The surface we are looking at today has two neighbouring parts: one face of a helix, which mixes polar and hydrophobic side chains, and a stretch around a tryptophan, a cysteine and a proline. It belongs to a TlpA family protein disulfide reductase from Acidobacteriota, and a helical minibinder of 73 residues covers it.

Here is the target: MGNSLRERVVAVGDKAPKFTVRTDRGREVSTTDFGGKVLVVNFWATWCPPCIEEMPSLQAMAQQLGPKGVVVLGVSVDKNDVSYKRFLQQARVSFETSRDPEANISADYGTFKYPETYIIDREGKVRQKIIGPQDWTAPEVIRSIESLL

And here is the starting binder: MTAEEKVQEKKDRFEKILEIYDAGKATQKTKEEHQKVHLETIDLYFELKGSPYKEALYELRIKNHELDDKPLN

The predicted pose of the binder on its target:
Amino acid sequence: MGNSLRERVVAVGDKAPKFTVRTDRGREVSTTDFGGKVLVVNFWATWCPPCIEEMPSLQAMAQQLGPKGVVVLGVSVDKNDVSYKRFLQQARVSFETSRDPEANISADYGTFKYPETYIIDREGKVRQKIIGPQDWTAPEVIRSIESLL
Amino acid sequence: MTAEEKVQEKKDRFEKILEIYDAGKATQKTKEEHQKVHLETIDLYFELKGSPYKEALYELRIKNHELDDKPLN
């Protein structure tokens, strides 16, 4: 198969690869239409233990910083929709998330291991790339995200 | 139900889920068995918070996920 989609390794300082999704909660989130807010894009899957381990702090950060203009968007590569939806329900996931079962957005970012998280400033520029799980409620993490507001 | 009986019930559920998964390896796994393992392991994971079986449960979830793209009966 001559599939030569260019893999991008997105680095700090790059413009974030563009995408638009309609999340499971019905919200439209776009890297091009989200001016004035900081976007935290988290690539995850329900079968990814470190993704699940960080989720409580990711959710807490989303709740704490949401009123200040931070939007957390989960992009899941789960292929099984029924189990994905069951997981969202059981975990009481409250941040915006959407499935990308073909991993198209993930591929555009060059993300092939999970979790990976991109913090995108109000101008659409990647300010941080976090590989692996994070305590999203750690004070230094909160301060770094708040500095982009 | 006593605390010990509740722990044993959860262990029994995990062993039953594992048997369903293992039976599928010995015979071609059905779509129903594959989905049942997914849903039961999700539900049990949230019931077993703080349990030593959490890691084993997620190893089963990873193995079952590897079948998401496979042809099933």

Every structure and outcome that follows is a computed prediction, with no experimental check. Each trial modifies the best design so far, which we call the parent.

## Trial 1: F46Y/D69N

We begin with the binder's Phe46, which rests on the target's Phe87, Gln90 and Ala91, and its Asp69, which pairs with target Lys79. Per the model, F46Y/D69N probably impairs recognition of the target severely. No reliable bound arrangement emerges. Burying a tyrosine hydroxyl may be costly, but the charge at 69 disappears too, so we cannot assign blame.

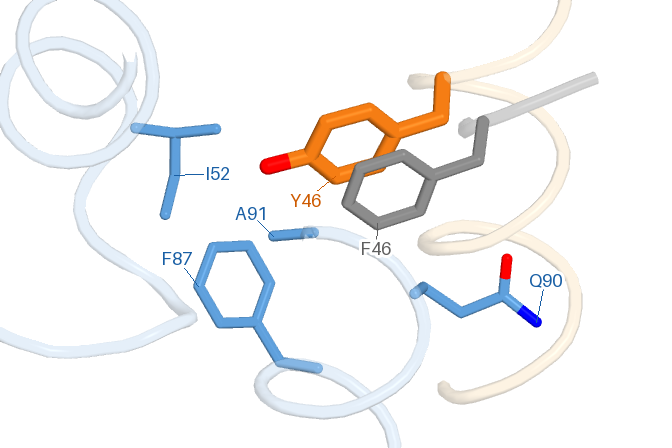
F46Y, with the old side chain gray, the new one orange, and target Ile52, Phe87, Gln90 and Ala91 blue. Dashes in these pictures mark polar contacts in a single prediction; the description keeps to bonds found in a majority of the models.

## Trial 2: Q35F

Gln35, on the binder's second helix, hydrogen-bonds to target Asn80 and touches Val82. If Q35F is tested, it should come out about level with the parent, which we keep. The ring still meets Val82, and binder Asp68 gains a bond to Asn80, perhaps offsetting contacts lost here and at binder His38.

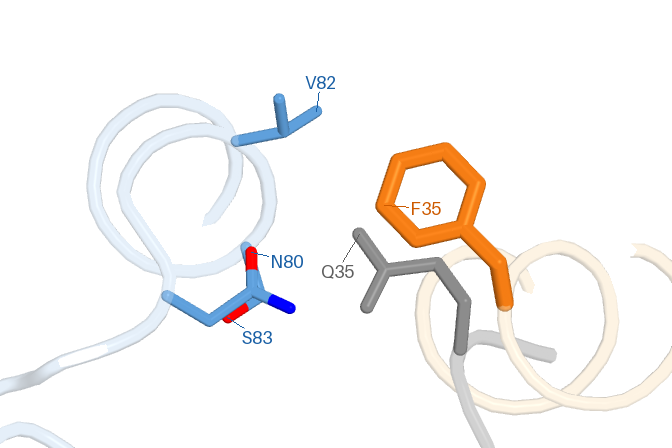
Q35F beside target Asn80, Val82 and Ser83.

## Trial 3: P52E/R61M

The binder's Pro52 lies in a loop with no lasting target contact, while Arg61, on its third helix, hydrogen-bonds to target Thr46. When P52E/R61M is introduced into the parent, predicted binding improves greatly, and both substitutions carry forward.

Glu52 finds no steady partner, but Met61 settles against target Phe87, and binder Gln35 and His38 gain hydrogen bonds to target Ser83. A flexible, nonpolar methionine plausibly suits that aromatic ring better than a charged arginine, although neither substitution is tested alone.

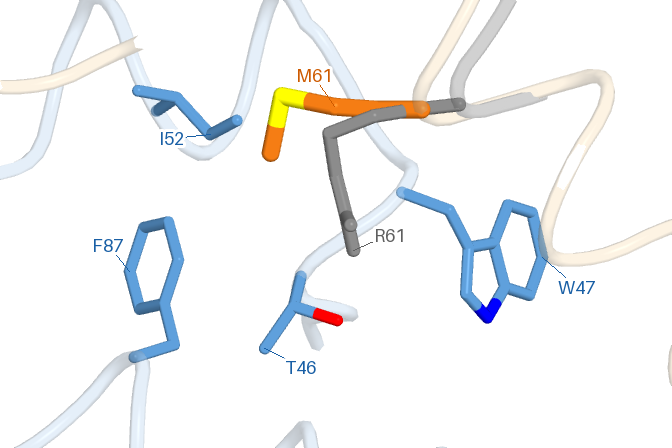
R61M with target Thr46, Trp47, Ile52 and Phe87.

## Trial 4: K29E

Lys29, on the binder's second helix, has no stable contact with the target. Per the model, K29E probably enhances recognition, and it joins the parent. Glu29 makes no such contact either. Elsewhere, binder Asp68 now leans on target Asn80, while links to target Glu53 drop away. The charge reversal might help the helix or the overall electrostatics, but the contacts do not explain the gain.

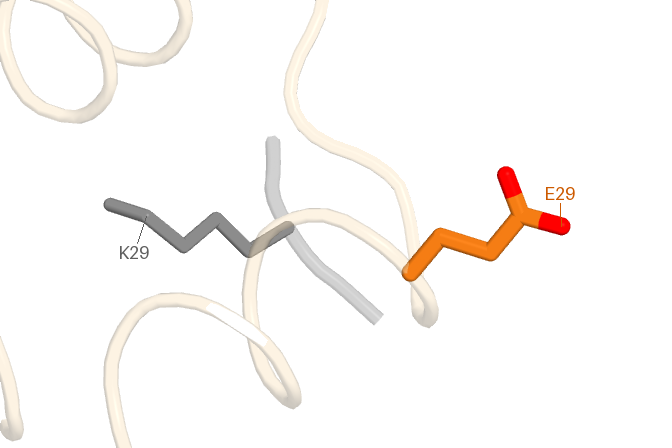
K29E, with the old binder laid onto the new pose and no target residue near enough to draw.

## Trial 5: I42V

Now consider binder Ile42, which lies against Ser83, Arg86 and Gln90 on the target helix. If I42V is tested, it should come out far behind the parent. Valine touches Arg86 and Phe87 but no longer reaches Ser83 or Gln90. It is only one carbon smaller, which suggests that this spot needs to be filled closely.

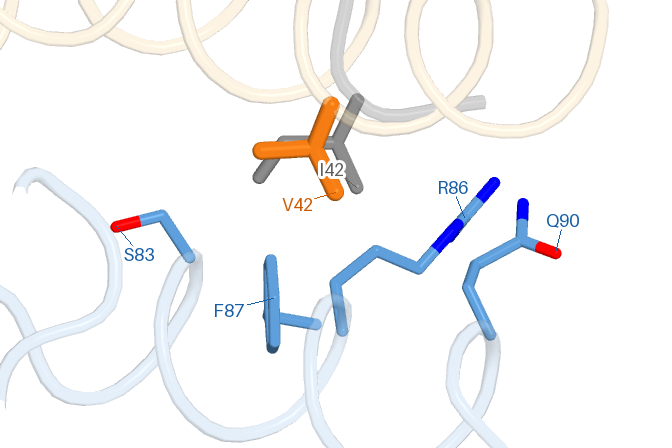
I42V against target Ser83, Arg86, Phe87 and Gln90.

## Trial 6: I42E/D43H

The same Ile42 changes along with binder Asp43, which forms a salt bridge with target Arg86 and a hydrogen bond to Gln90. When I42E/D43H enters the parent, predicted binding declines sharply. The model cannot place this binder with confidence. Putting a charge into a packing site while removing a salt bridge is a likely cause.

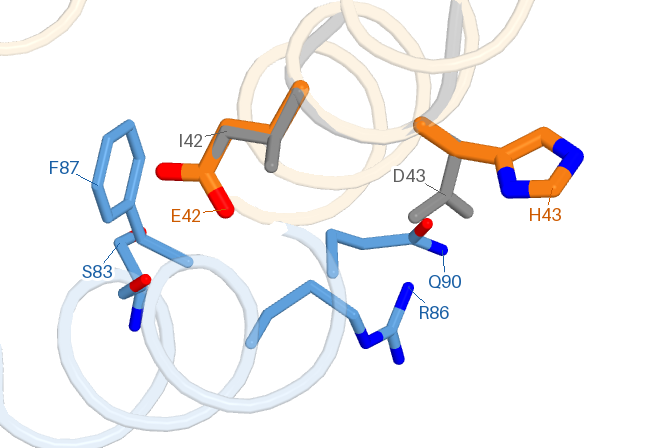
I42E/D43H laid onto the parent's pose, with target Ser83, Arg86, Phe87 and Gln90.

## Trial 7: D43E

Here binder Asp43, the partner of target Arg86 and Gln90, changes alone. Per the model, D43E probably does great harm to recognition. There is no trustworthy complex to inspect. Glutamate keeps the charge and adds just one methylene, so we can infer that the placement of the carboxylate matters, and that charge alone is insufficient.

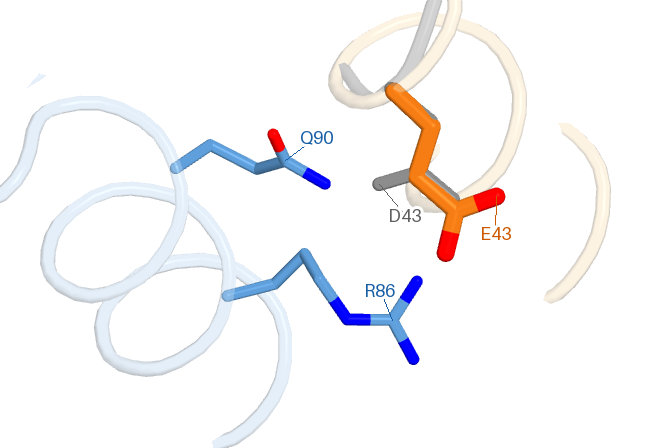
D43E laid onto the parent's pose, with target Arg86 and Gln90.

## Trial 8: M61V/D68L

On the binder's third helix, Met61 touches target Phe87, and Asp68 hydrogen-bonds to target Asn80. If M61V/D68L is tested, it should trail the parent by a wide margin. Val61 has no steady hold on the target, Leu68 only grazes Asn80, and binder Gln35 and His38 lose their bonds to target Ser83. Valine seems too short, and leucine's side chain cannot hydrogen-bond; either could account for the loss.

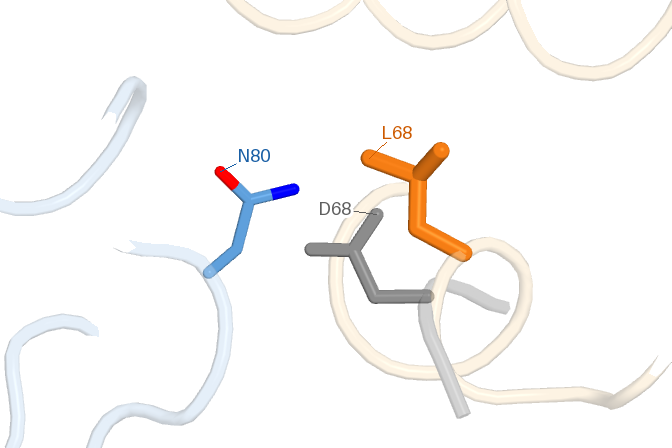
D68L beside target Asn80.

## Trial 9: I42A/D69I

We return to binder Ile42, seated on the target helix, and Asp69, which in this parent only brushes target Lys79. With I42A/D69I introduced, modelled binding falls steeply. The binder's position becomes uncertain. Since valine already seems too small at 42, alanine is the natural suspect, though Ile69 may contribute.

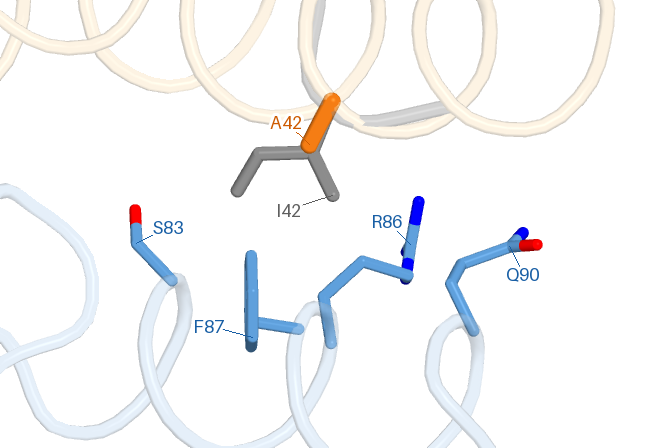
I42A laid onto the parent's pose, with target Ser83, Arg86, Phe87 and Gln90.

## Trial 10: L39F/F46W

Binder Leu39 covers target Val82, Ser83 and Arg86, and two turns along, Phe46 covers target Phe87, Gln90 and Ala91. Per the model, L39F/F46W probably impairs recognition badly. No dependable docking is found. Both side chains grow, so they may crowd the helices apart, but we cannot separate their effects.

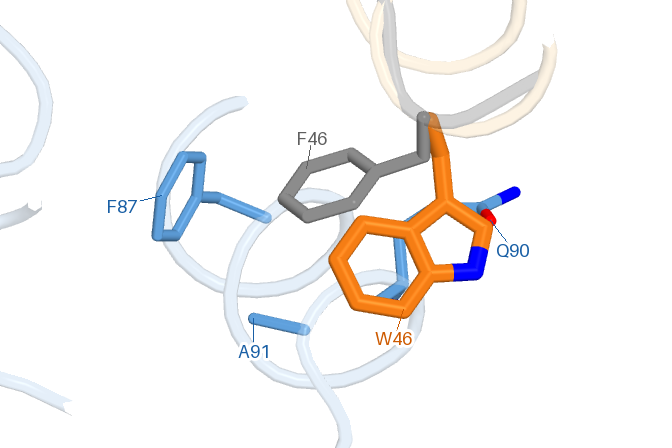
F46W laid onto the parent's pose, with target Phe87, Gln90 and Ala91.

## Trial 11: Q35M

By now, binder Gln35 hydrogen-bonds to target Asn80 and Ser83 and touches Val82. If Q35M is tested, it should come out roughly even with the parent, which stays. Methionine keeps the Val82 contact, but the hydrogen bonds go, as do those from binder His38 and Asp68. As with phenylalanine, nonpolar packing may make up the difference.

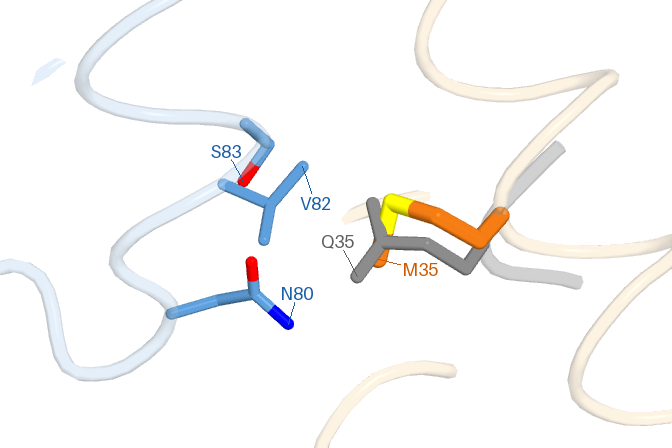
Q35M beside target Asn80, Val82 and Ser83.

## Trial 12: Q35N/D68H

The binder's Gln35 and Asp68 both bond to target Asn80. When Q35N/D68H is introduced into the parent, predicted binding declines. His68 preserves its bond, whereas Asn35 scarcely reaches Asn80 and lets go of target Val82 and Ser83. Binder His38 loses its bond to Ser83 as well. That points toward the shorter reach at 35, without isolating it.

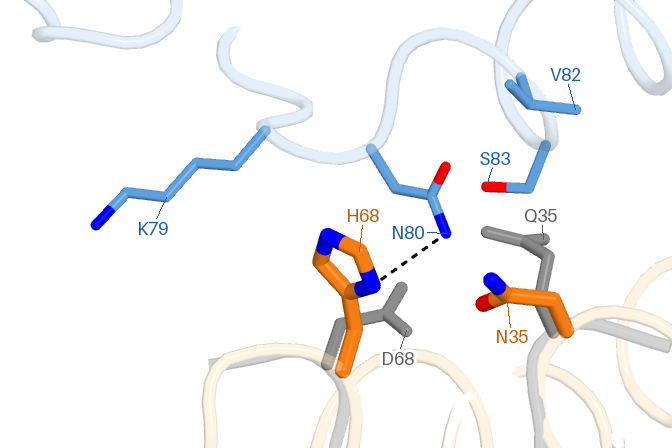
Q35N/D68H with target Lys79, Asn80, Val82 and Ser83.

## Trial 13: D43Q/D69E

Next come two binder aspartates: Asp43, engaged with target Arg86 and Gln90, and Asp69, in faint contact with target Lys79. Per the model, D43Q/D69E probably weakens recognition drastically. The complex is too uncertain to read contacts from. Glutamine is longer than aspartate and uncharged, so the result fits a need for a short acid at 43, though Glu69 is not cleared.

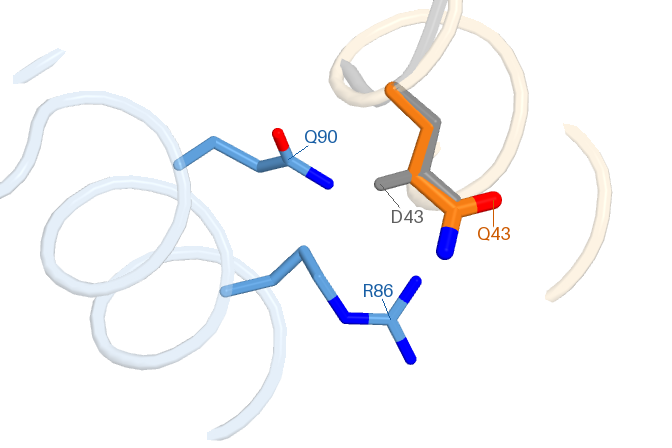
D43Q laid onto the parent's pose, with target Arg86 and Gln90.

## Trial 14: F46Q/D69W

That same Asp69 now changes with binder Phe46, the ring lying over target Phe87, Gln90 and Ala91. If F46Q/D69W is tested, it should finish far behind the parent. No convincing binding mode appears. Polar glutamine is probably a poor substitute for that ring, and a bulky tryptophan in the loop may add its own cost.

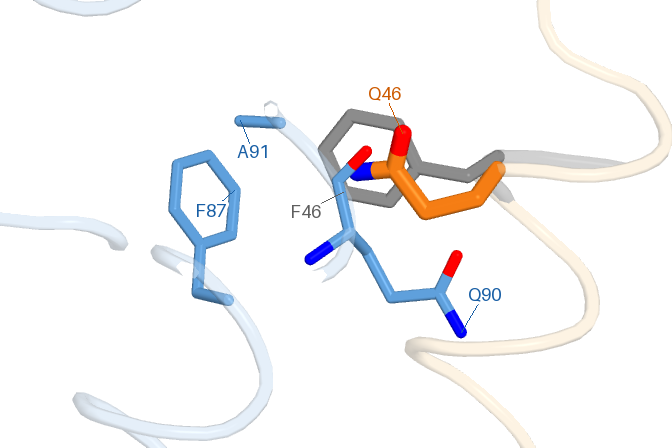
F46Q laid onto the parent's pose, with target Phe87, Gln90 and Ala91.

## Trial 15: G50N/N64L

Neither Gly50, in a binder loop, nor Asn64, on the binder's third helix, touches the target consistently. When G50N/N64L is introduced, predicted binding improves, and this becomes the parent. The new residues also lack steady contacts, and the interface shows no change to explain the gain. Leucine favors helices and asparagine suits certain turns, so either might steady the binder's fold.

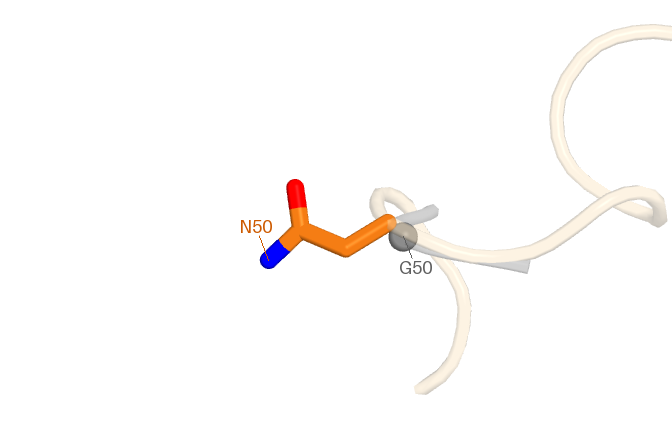
G50N, with no target residue near enough to draw.

## Trial 16: D43T/Y58R

Binder Asp43 still holds target Arg86 and Gln90. Binder Tyr58 hydrogen-bonds to the backbone of target Thr46 and Cys48 and rests on Pro49 and Ile52. Per the model, D43T/Y58R probably impairs recognition severely. We get no reliable placement of the binder. Threonine cannot form the salt bridge, and arginine lacks tyrosine's ring and hydroxyl, so both parts of the site may suffer.

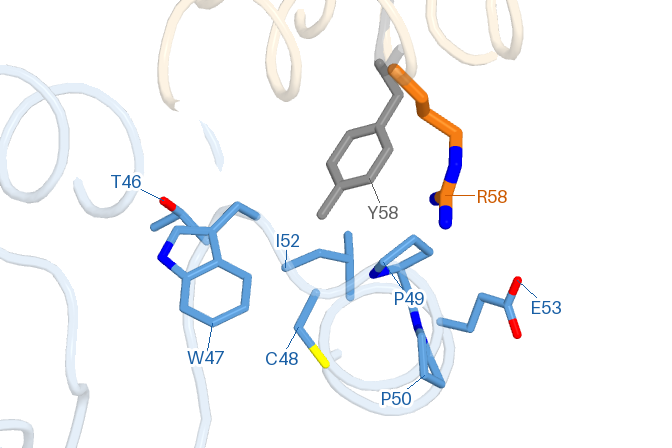
Y58R laid onto the parent's pose, with target residues including Thr46, Cys48, Pro49 and Ile52.

## Trial 17: H38T

His38, on the binder's second helix, sits against target Ser83 and hydrogen-bonds to it. If H38T is tested, it should come out behind the parent. Threonine hardly meets Ser83, and the bonds from binder Gln35 to Ser83 and from binder Asp68 to target Asn80 vanish. Histidine's longer reach may support this whole polar cluster.

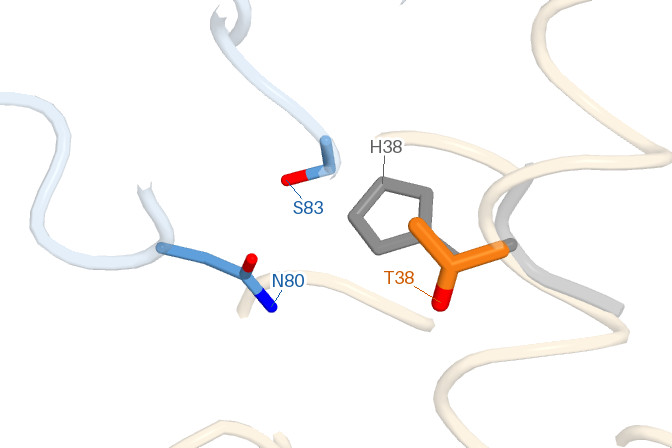
H38T beside target Asn80 and Ser83.

## What this target asks of a binder

The best design carries K29E/G50N/P52E/R61M/N64L. It is predicted to bind far better than the start, and the model is confident in its interface.

Here is its sequence: MTAEEKVQEKKDRFEKILEIYDAGKATQETKEEHQKVHLETIDLYFELKNSEYKEALYELMIKLHELDDKPLN

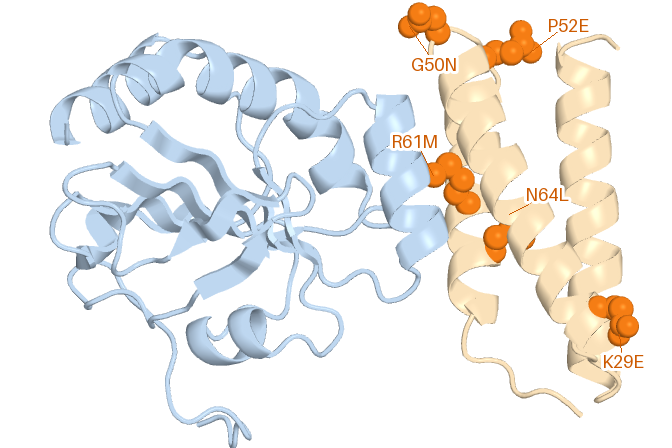
The whole final complex, with the target pale blue, the binder pale orange, and side chains that differ from the start as orange spheres.

Along the target helix, the predictions favor a closely fitted hydrophobic ridge of binder Leu39, Ile42 and Phe46, with a short acid, Asp43, facing target Arg86 and Gln90. The evidence is cleanest at 42 and 43, where even conservative single substitutions are very costly. Positions 39 and 46 change only in paired substitutions.

Near target Asn80 and Ser83, they favor histidine at binder position 38 and probably a hydrogen-bonding residue at 68. Position 35 accepts glutamine, methionine or phenylalanine, all long enough to reach target Val82. Across the rest of the site, binder Tyr58 bonds to the target backbone, binder Ile62 and His65 cover target Trp47, and a long nonpolar side chain at binder position 61 reaches target Phe87, although no trial isolates these residues.

So the predictions advise against shrinking Ile42 or lengthening Asp43 and, less directly, against adding bulk or polarity to the ridge. They favor preserving that core and exploring positions outside it, including ones with no steady target contact.